# Editing a Minibinder Against a Schlafen AlbA-2 Domain

The target is a Schlafen AlbA-2 domain-containing protein from the TACK group.

Target sequence: MIKLNKDDQCGIKMNAEELVRRISRGENLHTEFKENVENPESLAKSIVCFANTDGGQIIVGVSRNGEIIGVKDLDYLERLVDDVAFKCEPPVTVVVETVEIEGKKIVLVINVRSGLALTFIPSLIGPSG

Starting binder design: FMEEYRRMSPKEKRENLAKIKAHLKVIENDIKDDADKPVKVEKLKAQKRNFESVIAELEKMLQ

Co-folded model of the target and the binder:
Amino acid sequence: MIKLNKDDQCGIKMNAEELVRRISRGENLHTEFKENVENPESLAKSIVCFANTDGGQIIVGVSRNGEIIGVKDLDYLERLVDDVAFKCEPPVTVVVETVEIEGKKIVLVINVRSGLALTFIPSLIGPSG
Amino acid sequence: FMEEYRRMSPKEKRENLAKIKAHLKVIENDIKDDADKPVKVEKLKAQKRNFESVIAELEKMLQ
Repeated sequence: MIKLNKDDQCGIKMNAEELVRRISRGENLHTEFKENVENPESLAKSIVCFANTDGGQIIVGVSRNGEIIGVKDLDYLERLVDDVAFKCEPPVTVVVETVEIEGKKIVLVINVRSGLALTFIPSLIGPSG
Repeated sequence: FMEEYRRMSPKEKRENLAKIKAHLKVIENDIKDDADKPVKVEKLKAQKRNFESVIAELEKMLQ
């Protein structure tokens, strides 16, 4: 009797396999990799760009070459994402997922939908890059 | 995008047009700054095209 992949597919593991496939395809118009989030402005620019185009995903914890590094401070990153998205003009609704990958690395996926109107980075985030 | 803008008052349209034009300059500068990153530039150019389209349509509405 085959022991079930069903338990392995109860969300996290199935998301991990799909995520690895997306990473292997590389960055494109709908997928951006970030090793980390150094400052809120960089994150805001990425979110706004997707909101002003056709939407996409920001995958944090992955190098530009597709190497899975993982995030260091998940709680801080989740709060930062929510704060940045809310401060966009108008606020951007994002859906954040976390995926644990082999070696206990956590990757954060920020899903951004295209907005109803053009979105702007708030002036209070600081100097533009 | 245009359905949301059509519902705006003329005052709101003019305010948004000014913001859109200002941010287009930021996008143009980002394209120059990221010229060595082809995928990022492609995304920025897609954004720029959408900004230009909305500007053109808003200007037509305000004639």

The structures and binding outcomes described here all came from a structure prediction model; none was measured in a laboratory.

## Trial 1: K19W

The edit replaced lysine with tryptophan at position 19, in the binder's second helix. K19W was predicted to destabilize the complex with the target by a wide margin, so the starting design remained the current lead. In that design, K19 lay against the target's F120. The model could not place W19 with any certainty, so its new contacts are unknown. Tryptophan is far bulkier than lysine, and its size was probably hard to fit beside F120.

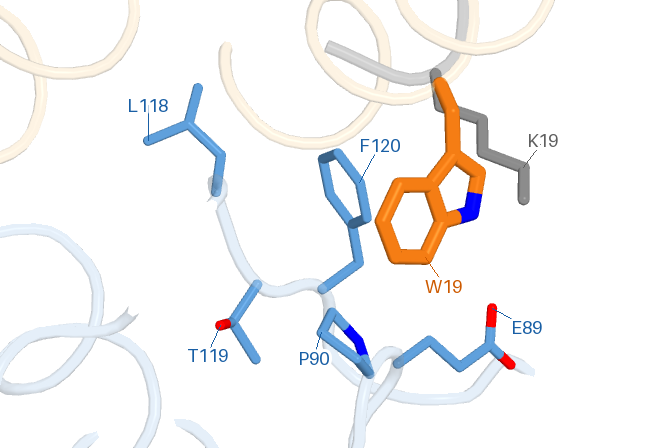
Close-up of K19W laid onto the earlier design's pose, with the old side chain in gray, the new one in orange and target residues including E89, L118 and F120 in blue. Here and below, any dashes link polar atoms that lie close in one sampled model; only those that persist from model to model count as bonds in the text.

## Trial 2: K43E and V54S

Two edits were made together in the binder's third helix: K43E and V54S. Seemingly, the double variant's predicted affinity for the target was much lower than that of the current lead, which stayed in place. K43 had formed a salt bridge with the target's E32 and lain against L29, C49 and F50, while V54 had touched L118. Neither new side chain could be located reliably. E43 would carry the same charge as E32, a likely source of repulsion, but V54S also gave up an apolar side chain, and the trial cannot divide the blame.

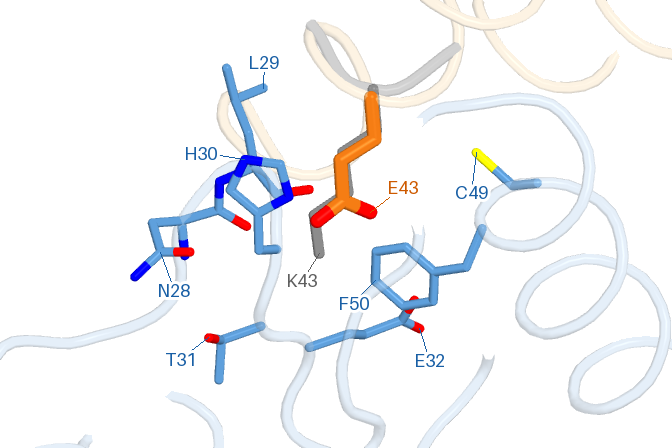
Close-up of K43E near target residues N28, L29, T31, E32, C49 and F50.

## Trial 3: F51W

The edit exchanged one aromatic residue for a larger one at position 51, in the binder's third helix. The modeled complex suggested that F51W greatly loosened binding to the target, and the starting design was kept. F51 had been nestled against the target's N52, L118 and F120. The prediction offered no dependable position for W51, so contacts cannot be compared. The extra size of tryptophan may have been too much for a site already filled by phenylalanine.

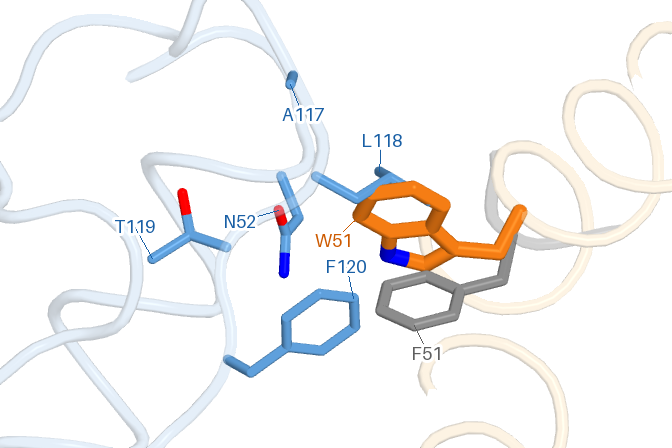
Close-up of F51W laid onto the earlier design's pose, with target residues N52, L118 and F120.

## Trial 4: Y5M

The edit put methionine in place of tyrosine at position 5, in the binder's first helix. Y5M was predicted to destabilize the complex strongly, and the current lead did not change. Y5 had touched the target's A117 and made a hydrogen bond to the backbone of L118; M5 held no lasting contact with the target. Nearby, the binder's F1 lost N52 and G115, and E4 lost A117. A new salt bridge between the binder's K19 and the target's E89 did not make up for this. Methionine has no hydroxyl group, so it could not replace the tyrosine's hydrogen bond, which is probably part of the reason.

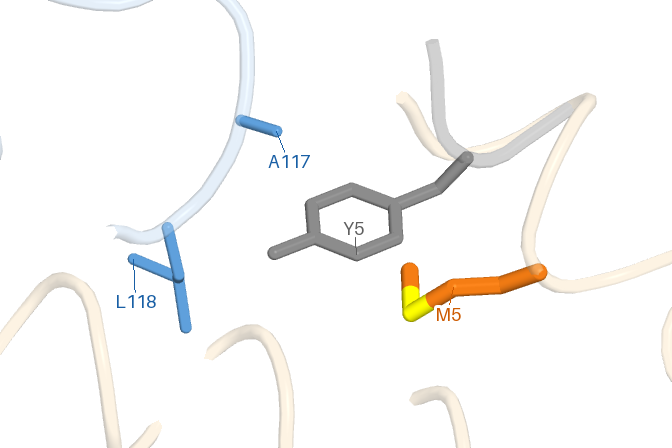
Close-up of Y5M beside target residues A117 and L118.

## Trial 5: Q47V and F51D

Two edits were combined in the binder's third helix: Q47V and F51D. Seemingly, the double variant's affinity, as predicted, was far lower than the current lead's, so neither edit was carried forward. Q47 had hydrogen-bonded to the target's N52 and rested on C49 and N52; F51 had contacted N52, L118 and F120. The model was unsure where either replacement sat. A charged aspartate is a poor substitute for phenylalanine beside L118 and F120, which likely contributed, though valine's inability to hydrogen-bond through its side chain could have mattered too.

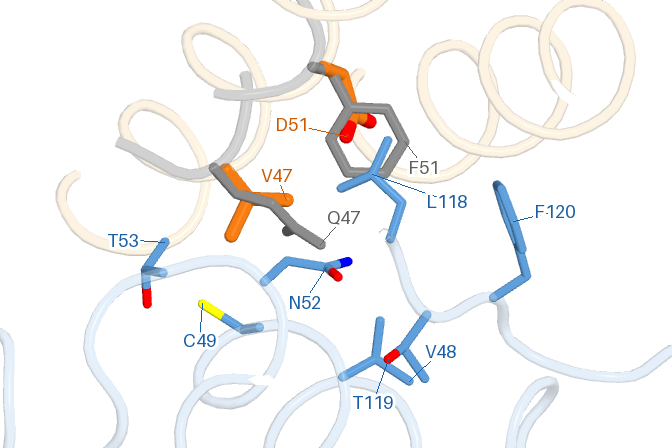
Close-up of Q47V and F51D near target residues C49, N52, L118 and F120.

## Trial 6: K43R

The edit changed lysine to arginine at position 43, in the binder's third helix. The modeled complex suggested that K43R tightened binding to the target, and the variant became the current lead. R43 kept everything K43 had: the salt bridge with the target's E32 and the contacts with L29, C49 and F50. It added hydrogen bonds to the backbone of N28, L29 and T31. Arginine keeps the positive charge while offering more hydrogen-bonding groups, which probably helped. The binder's K19 also gained a salt bridge with the target's E89.

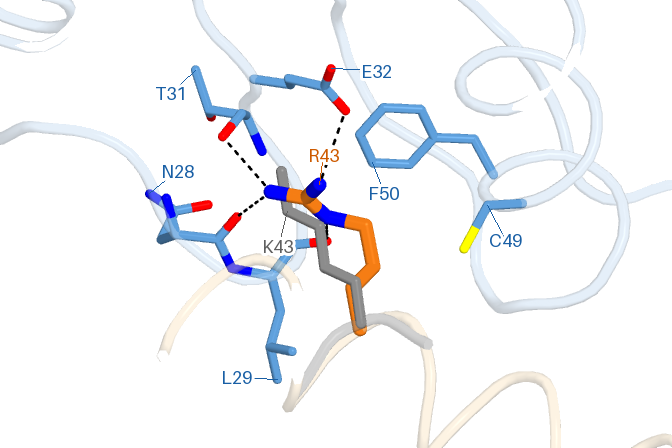
Close-up of K43R with target residues N28, L29, T31, E32, C49 and F50.

## Trial 7: N16D and R43Y

Two edits were made to the new lead: N16D in the binder's second helix and R43Y in its third. Together they were predicted to destabilize the complex severely, so R43 and N16 were retained. N16 had only grazed the target's F120, and D16 made no stable contact. Y43 still hydrogen-bonded to the backbone of N28 and T31 and touched N28, L29 and E32, but it lost the salt bridge with E32 and the contacts with C49 and F50. The binder's K19 also lost its salt bridge with E89. Tyrosine's lack of charge is a plausible factor, though N16D was not tested separately.

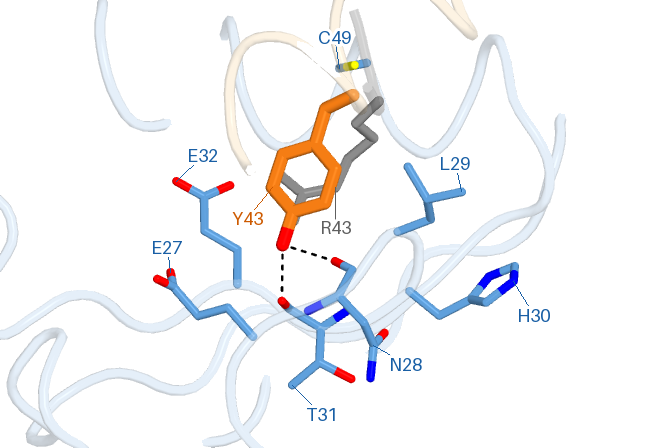
Close-up of R43Y near target residues N28, L29, T31, E32 and C49.

## Trial 8: F51Y

The edit added a hydroxyl group to the aromatic ring at position 51 of the binder. Seemingly, the F51Y variant's predicted affinity was lower than that of the current lead, which kept its phenylalanine. Y51 still touched the target's N52, L118 and F120, and it even gained hydrogen bonds to N52 and to the backbone of T119. Elsewhere, the binder's R43 lost its hydrogen bond to the backbone of L29. More contacts did not mean a better prediction here; perhaps the polar hydroxyl was costly to bury in a largely apolar site.

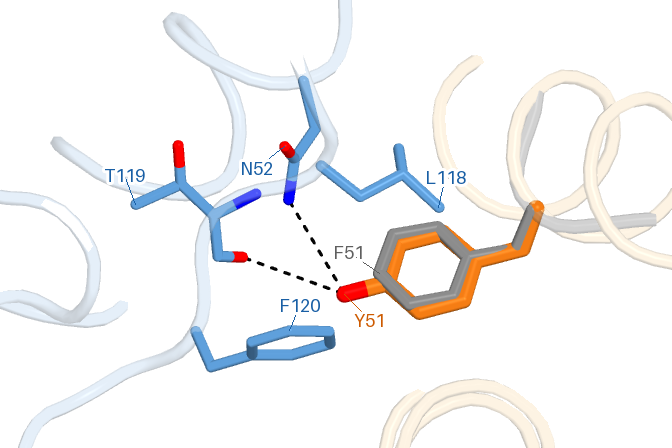
Close-up of F51Y with target residues N52, L118, T119 and F120.

## Trial 9: R43T

The edit placed a short threonine at position 43, in the binder's third helix. The modeled complex suggested that R43T loosened binding to the target, so R43 stayed in the lead. T43 touched only the target's C49. The salt bridge with E32, the hydrogen bonds to the backbone of N28, L29 and T31, and the contacts with L29 and F50 were all gone. Threonine is probably too short to reach most of what arginine reached.

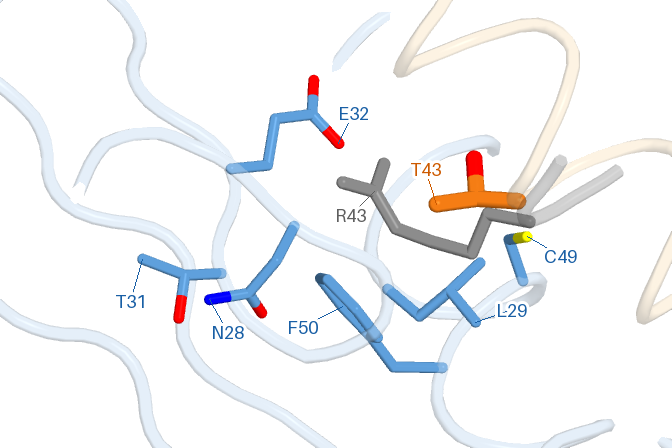
Close-up of R43T near target residues N28, L29, T31, E32, C49 and F50.

## Trial 10: F51W

The edit was the one from Trial 3, now made in the lead carrying R43. F51W was predicted to destabilize the complex by a large margin, and F51 was kept. This time the model placed W51 clearly, against the same target residues as before: N52, L118 and F120. The losses lay elsewhere: the binder's Y5 no longer hydrogen-bonded to the backbone of L118, and I20 no longer touched L118. A new contact between the binder's K37 and the target's R64 did not compensate. The larger ring may have disturbed its neighbors' fit.

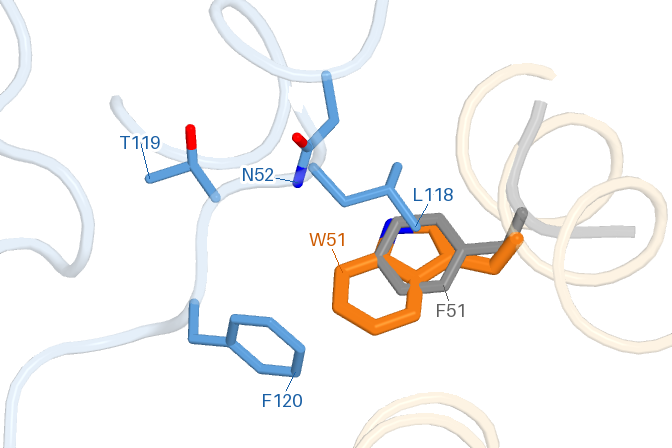
Close-up of F51W with target residues N52, L118, T119 and F120.

## Trial 11: K19E

The edit reversed the charge at position 19, in the binder's second helix. Seemingly, the K19E variant's predicted affinity was about the same as that of the current lead, which was left as it was. K19 had formed a salt bridge with the target's E89 and touched F120. E19 kept the contact with F120 but placed a like charge near E89. That should be unfavorable, yet the prediction hardly moved, so the salt bridge probably carried little weight.

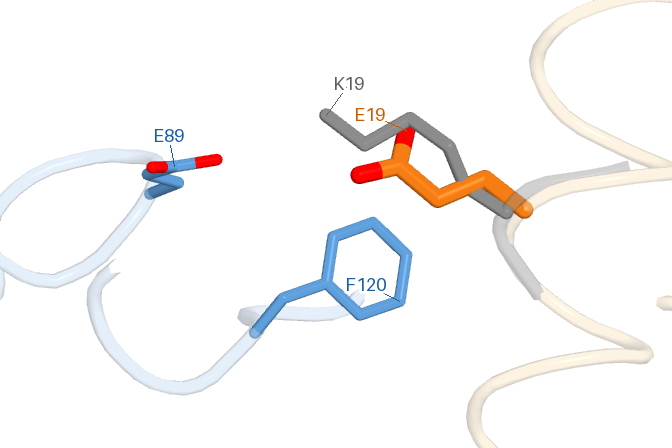
Close-up of K19E beside target residues E89 and F120.

## Trial 12: V39A

The edit trimmed valine to alanine at position 39, at the binder's third helix. The modeled complex suggested that V39A left binding to the target about the same, and the lead kept its valine. A39 still touched the target's E27 and N28, as V39 had. The binder's R43 lost its hydrogen bond to the backbone of L29, with no clear penalty. The small side chain was probably enough for this contact.

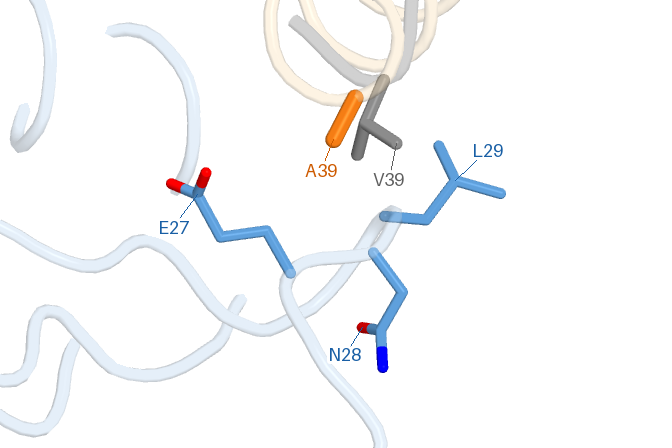
Close-up of V39A near target residues E27, N28 and L29.

## Trial 13: K37D and A56E

Two edits were made together: K37D in a binder loop and A56E in the third helix. The pair was predicted to leave the complex about as stable as before, and neither edit was carried forward. K37 had sat near the target's R64, which has the same charge; D37 formed a salt bridge with it instead. Position 56 had no steady contact before or after. The binder also lost K19's salt bridge with E89 and R43's hydrogen bond to the backbone of L29, which may have offset the gain.

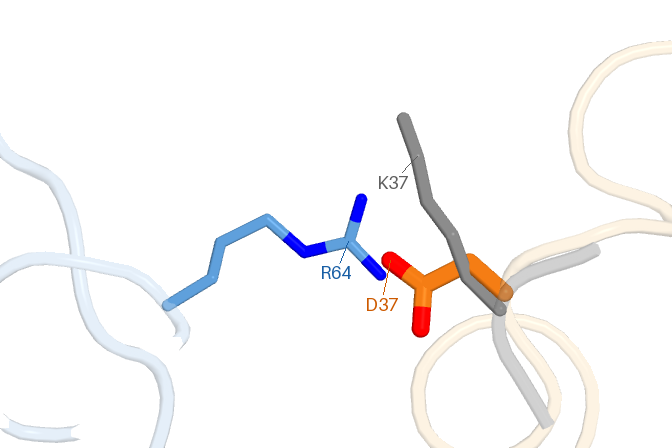
Close-up of K37D beside target residue R64.

## Trial 14: H23F

The edit replaced histidine with phenylalanine at position 23, in the binder's second helix. Seemingly, the H23F variant's predicted affinity was higher than that of the current lead, and it became the new lead, carrying both R43 and F23. H23 had touched only the target's F120. F23 reached V48, F120, I121 and I125, and the binder's A22 gained a contact with I125. An apolar aromatic ring suits these mostly greasy neighbors, which likely explains the gain.

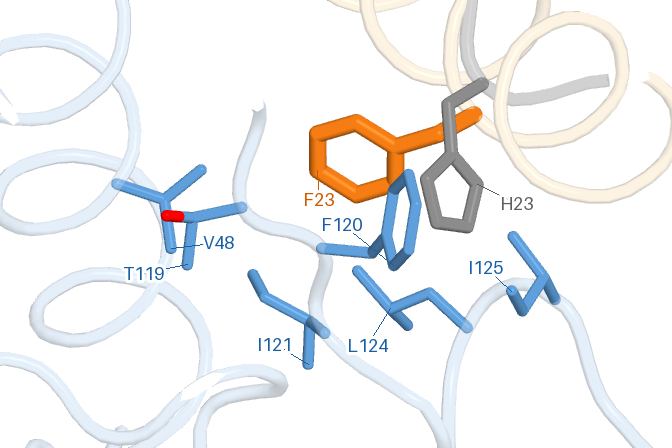
Close-up of H23F with target residues V48, F120, I121 and I125.

## Trial 15: R43Q

The edit changed arginine to uncharged glutamine at position 43 of the binder. The modeled complex suggested that R43Q left binding to the target about the same, so R43 stayed. Q43 kept a hydrogen bond to the backbone of the target's N28 and touched L29, but lost the other backbone hydrogen bonds, the contacts with C49 and F50, and the salt bridge with E32. The binder's K40 formed a salt bridge with E32 instead, which may have softened the loss of charge.

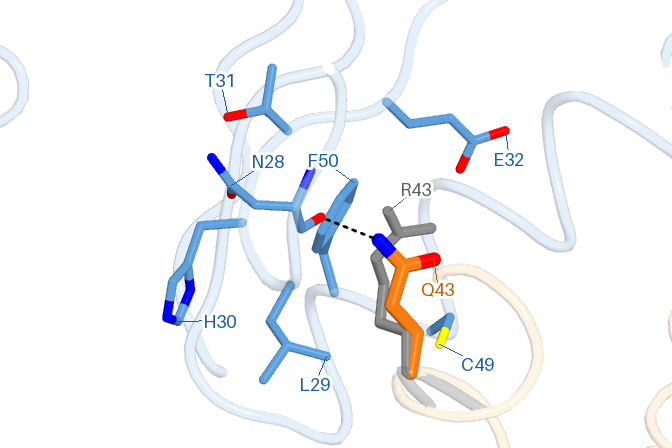
Close-up of R43Q near target residues N28, L29, T31, E32, C49 and F50.

## Trial 16: E42Q

The edit removed a negative charge at position 42, in the binder's third helix. E42Q was predicted to leave the complex about as stable as before, and the lead kept E42. Both side chains touched the target's L29 and nothing else. Since leucine is uncharged, the charge at position 42 probably had little to act on.

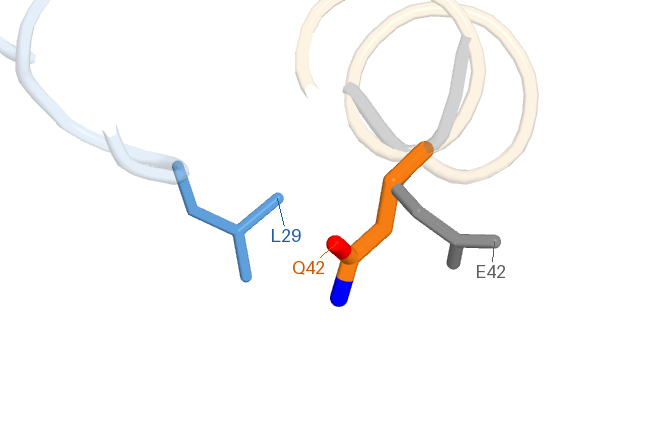
Close-up of E42Q beside target residue L29.

## Trial 17: I20P

The edit put proline at position 20, within the binder's second helix. Seemingly, the I20P variant's predicted affinity was lower than the current lead's, so I20 was kept. P20 still touched the target's L118 and F120, but the binder's F1 lost N52, L116 and A117. Proline tends to disrupt helices, so the harm probably came from the binder's shape rather than from lost contacts at position 20.

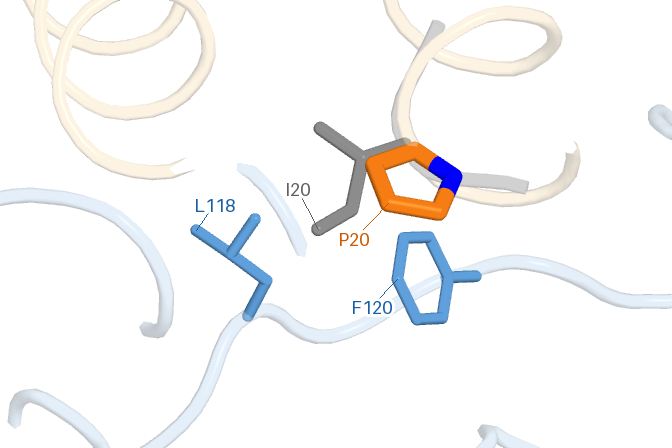
Close-up of I20P with target residues L118 and F120.

## Trial 18: F1W

The edit exchanged phenylalanine for tryptophan at position 1, in the loop that begins the binder. The modeled complex suggested that F1W left binding to the target about the same, and F1 stayed in the lead. F1 had touched the target's N52, L116, A117 and L118; W1 kept only L116. The binder's E4 also lost A117. Those losses cost little in the prediction, perhaps because this end of the binder contributes only modestly.

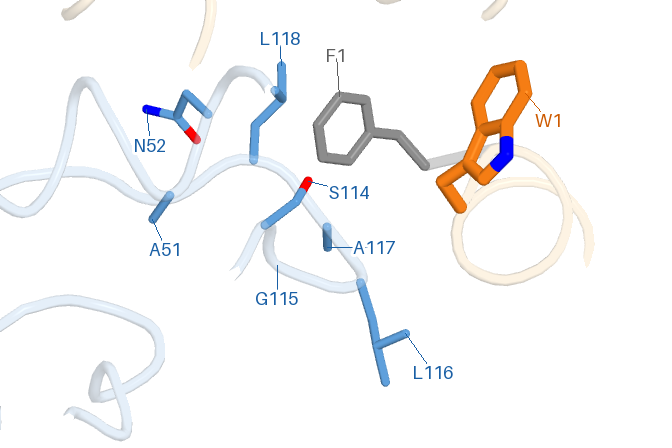
Close-up of F1W near target residues N52, L116, A117 and L118.

## Trial 19: I20A and A22K

Two edits were made together in the binder's second helix: I20A and A22K. The pair was predicted to stabilize the complex with the target, and both edits were carried into a new lead. A20 kept the contact with the target's F120 but lost L118, while K22 touched I125, as A22 had. These contacts do not explain the gain, and the trial does not show which edit was responsible.

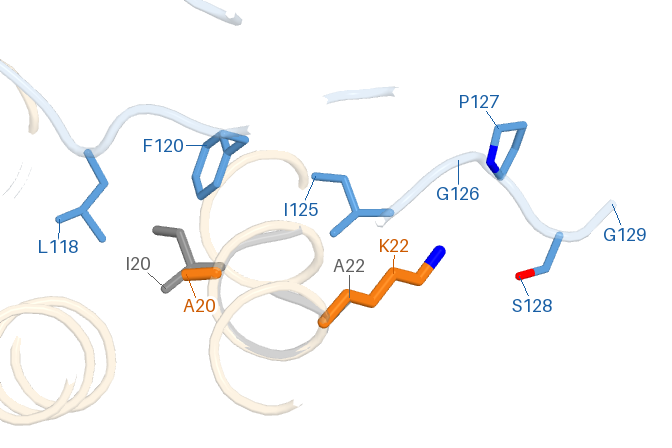
Close-up of I20A and A22K with target residues L118, F120, I125 and G126.

## The best design

The best design carried four edits, K43R, H23F, I20A and A22K, and its predicted binding was far better than the starting design's.

Final binder design: FMEEYRRMSPKEKRENLAKAKKFLKVIENDIKDDADKPVKVERLKAQKRNFESVIAELEKMLQ

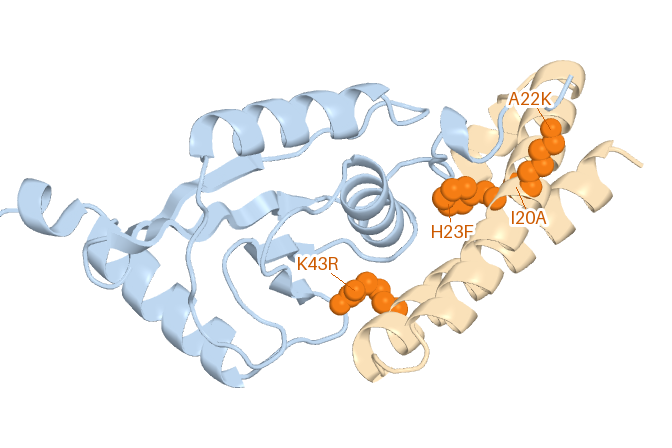
The whole final complex, with the target in pale blue, the binder in pale orange and the side chains that differ from the start shown as orange spheres.

## What this target wants from a binder

The predictions favor a phenylalanine at binder position 51, against the target's N52, L118 and F120. Tryptophan did much worse there twice, and tyrosine did worse despite added hydrogen bonds. Aspartate also failed, though alongside Q47V. Extra bulk or polarity is best avoided.

At position 43, they favor a long side chain that can hydrogen-bond to the backbone around the target's N28. Arginine improved on lysine, and glutamine roughly matched arginine in a later lead, so positive charge helps but may not be essential. Threonine was worse. Glutamate and tyrosine came out far worse, but each was paired with another edit.

Position 23 favors an apolar aromatic residue facing V48, F120, I121 and I125. Position 5 favors tyrosine over methionine, which lost both its contact and its hydrogen bond to the target.

Along the second helix, position 19 accepted either charge but not tryptophan, and proline at position 20 is best avoided. Alanine at 20 with lysine at 22 is a favorable pair, with the credit still undivided.

Positions 1, 39 and 42 tolerated the single changes tried, so they look less demanding. The binder's D30, which forms a salt bridge with the target's K45, and N50, which hydrogen-bonds to the backbone of N52, were never edited; their importance remains open.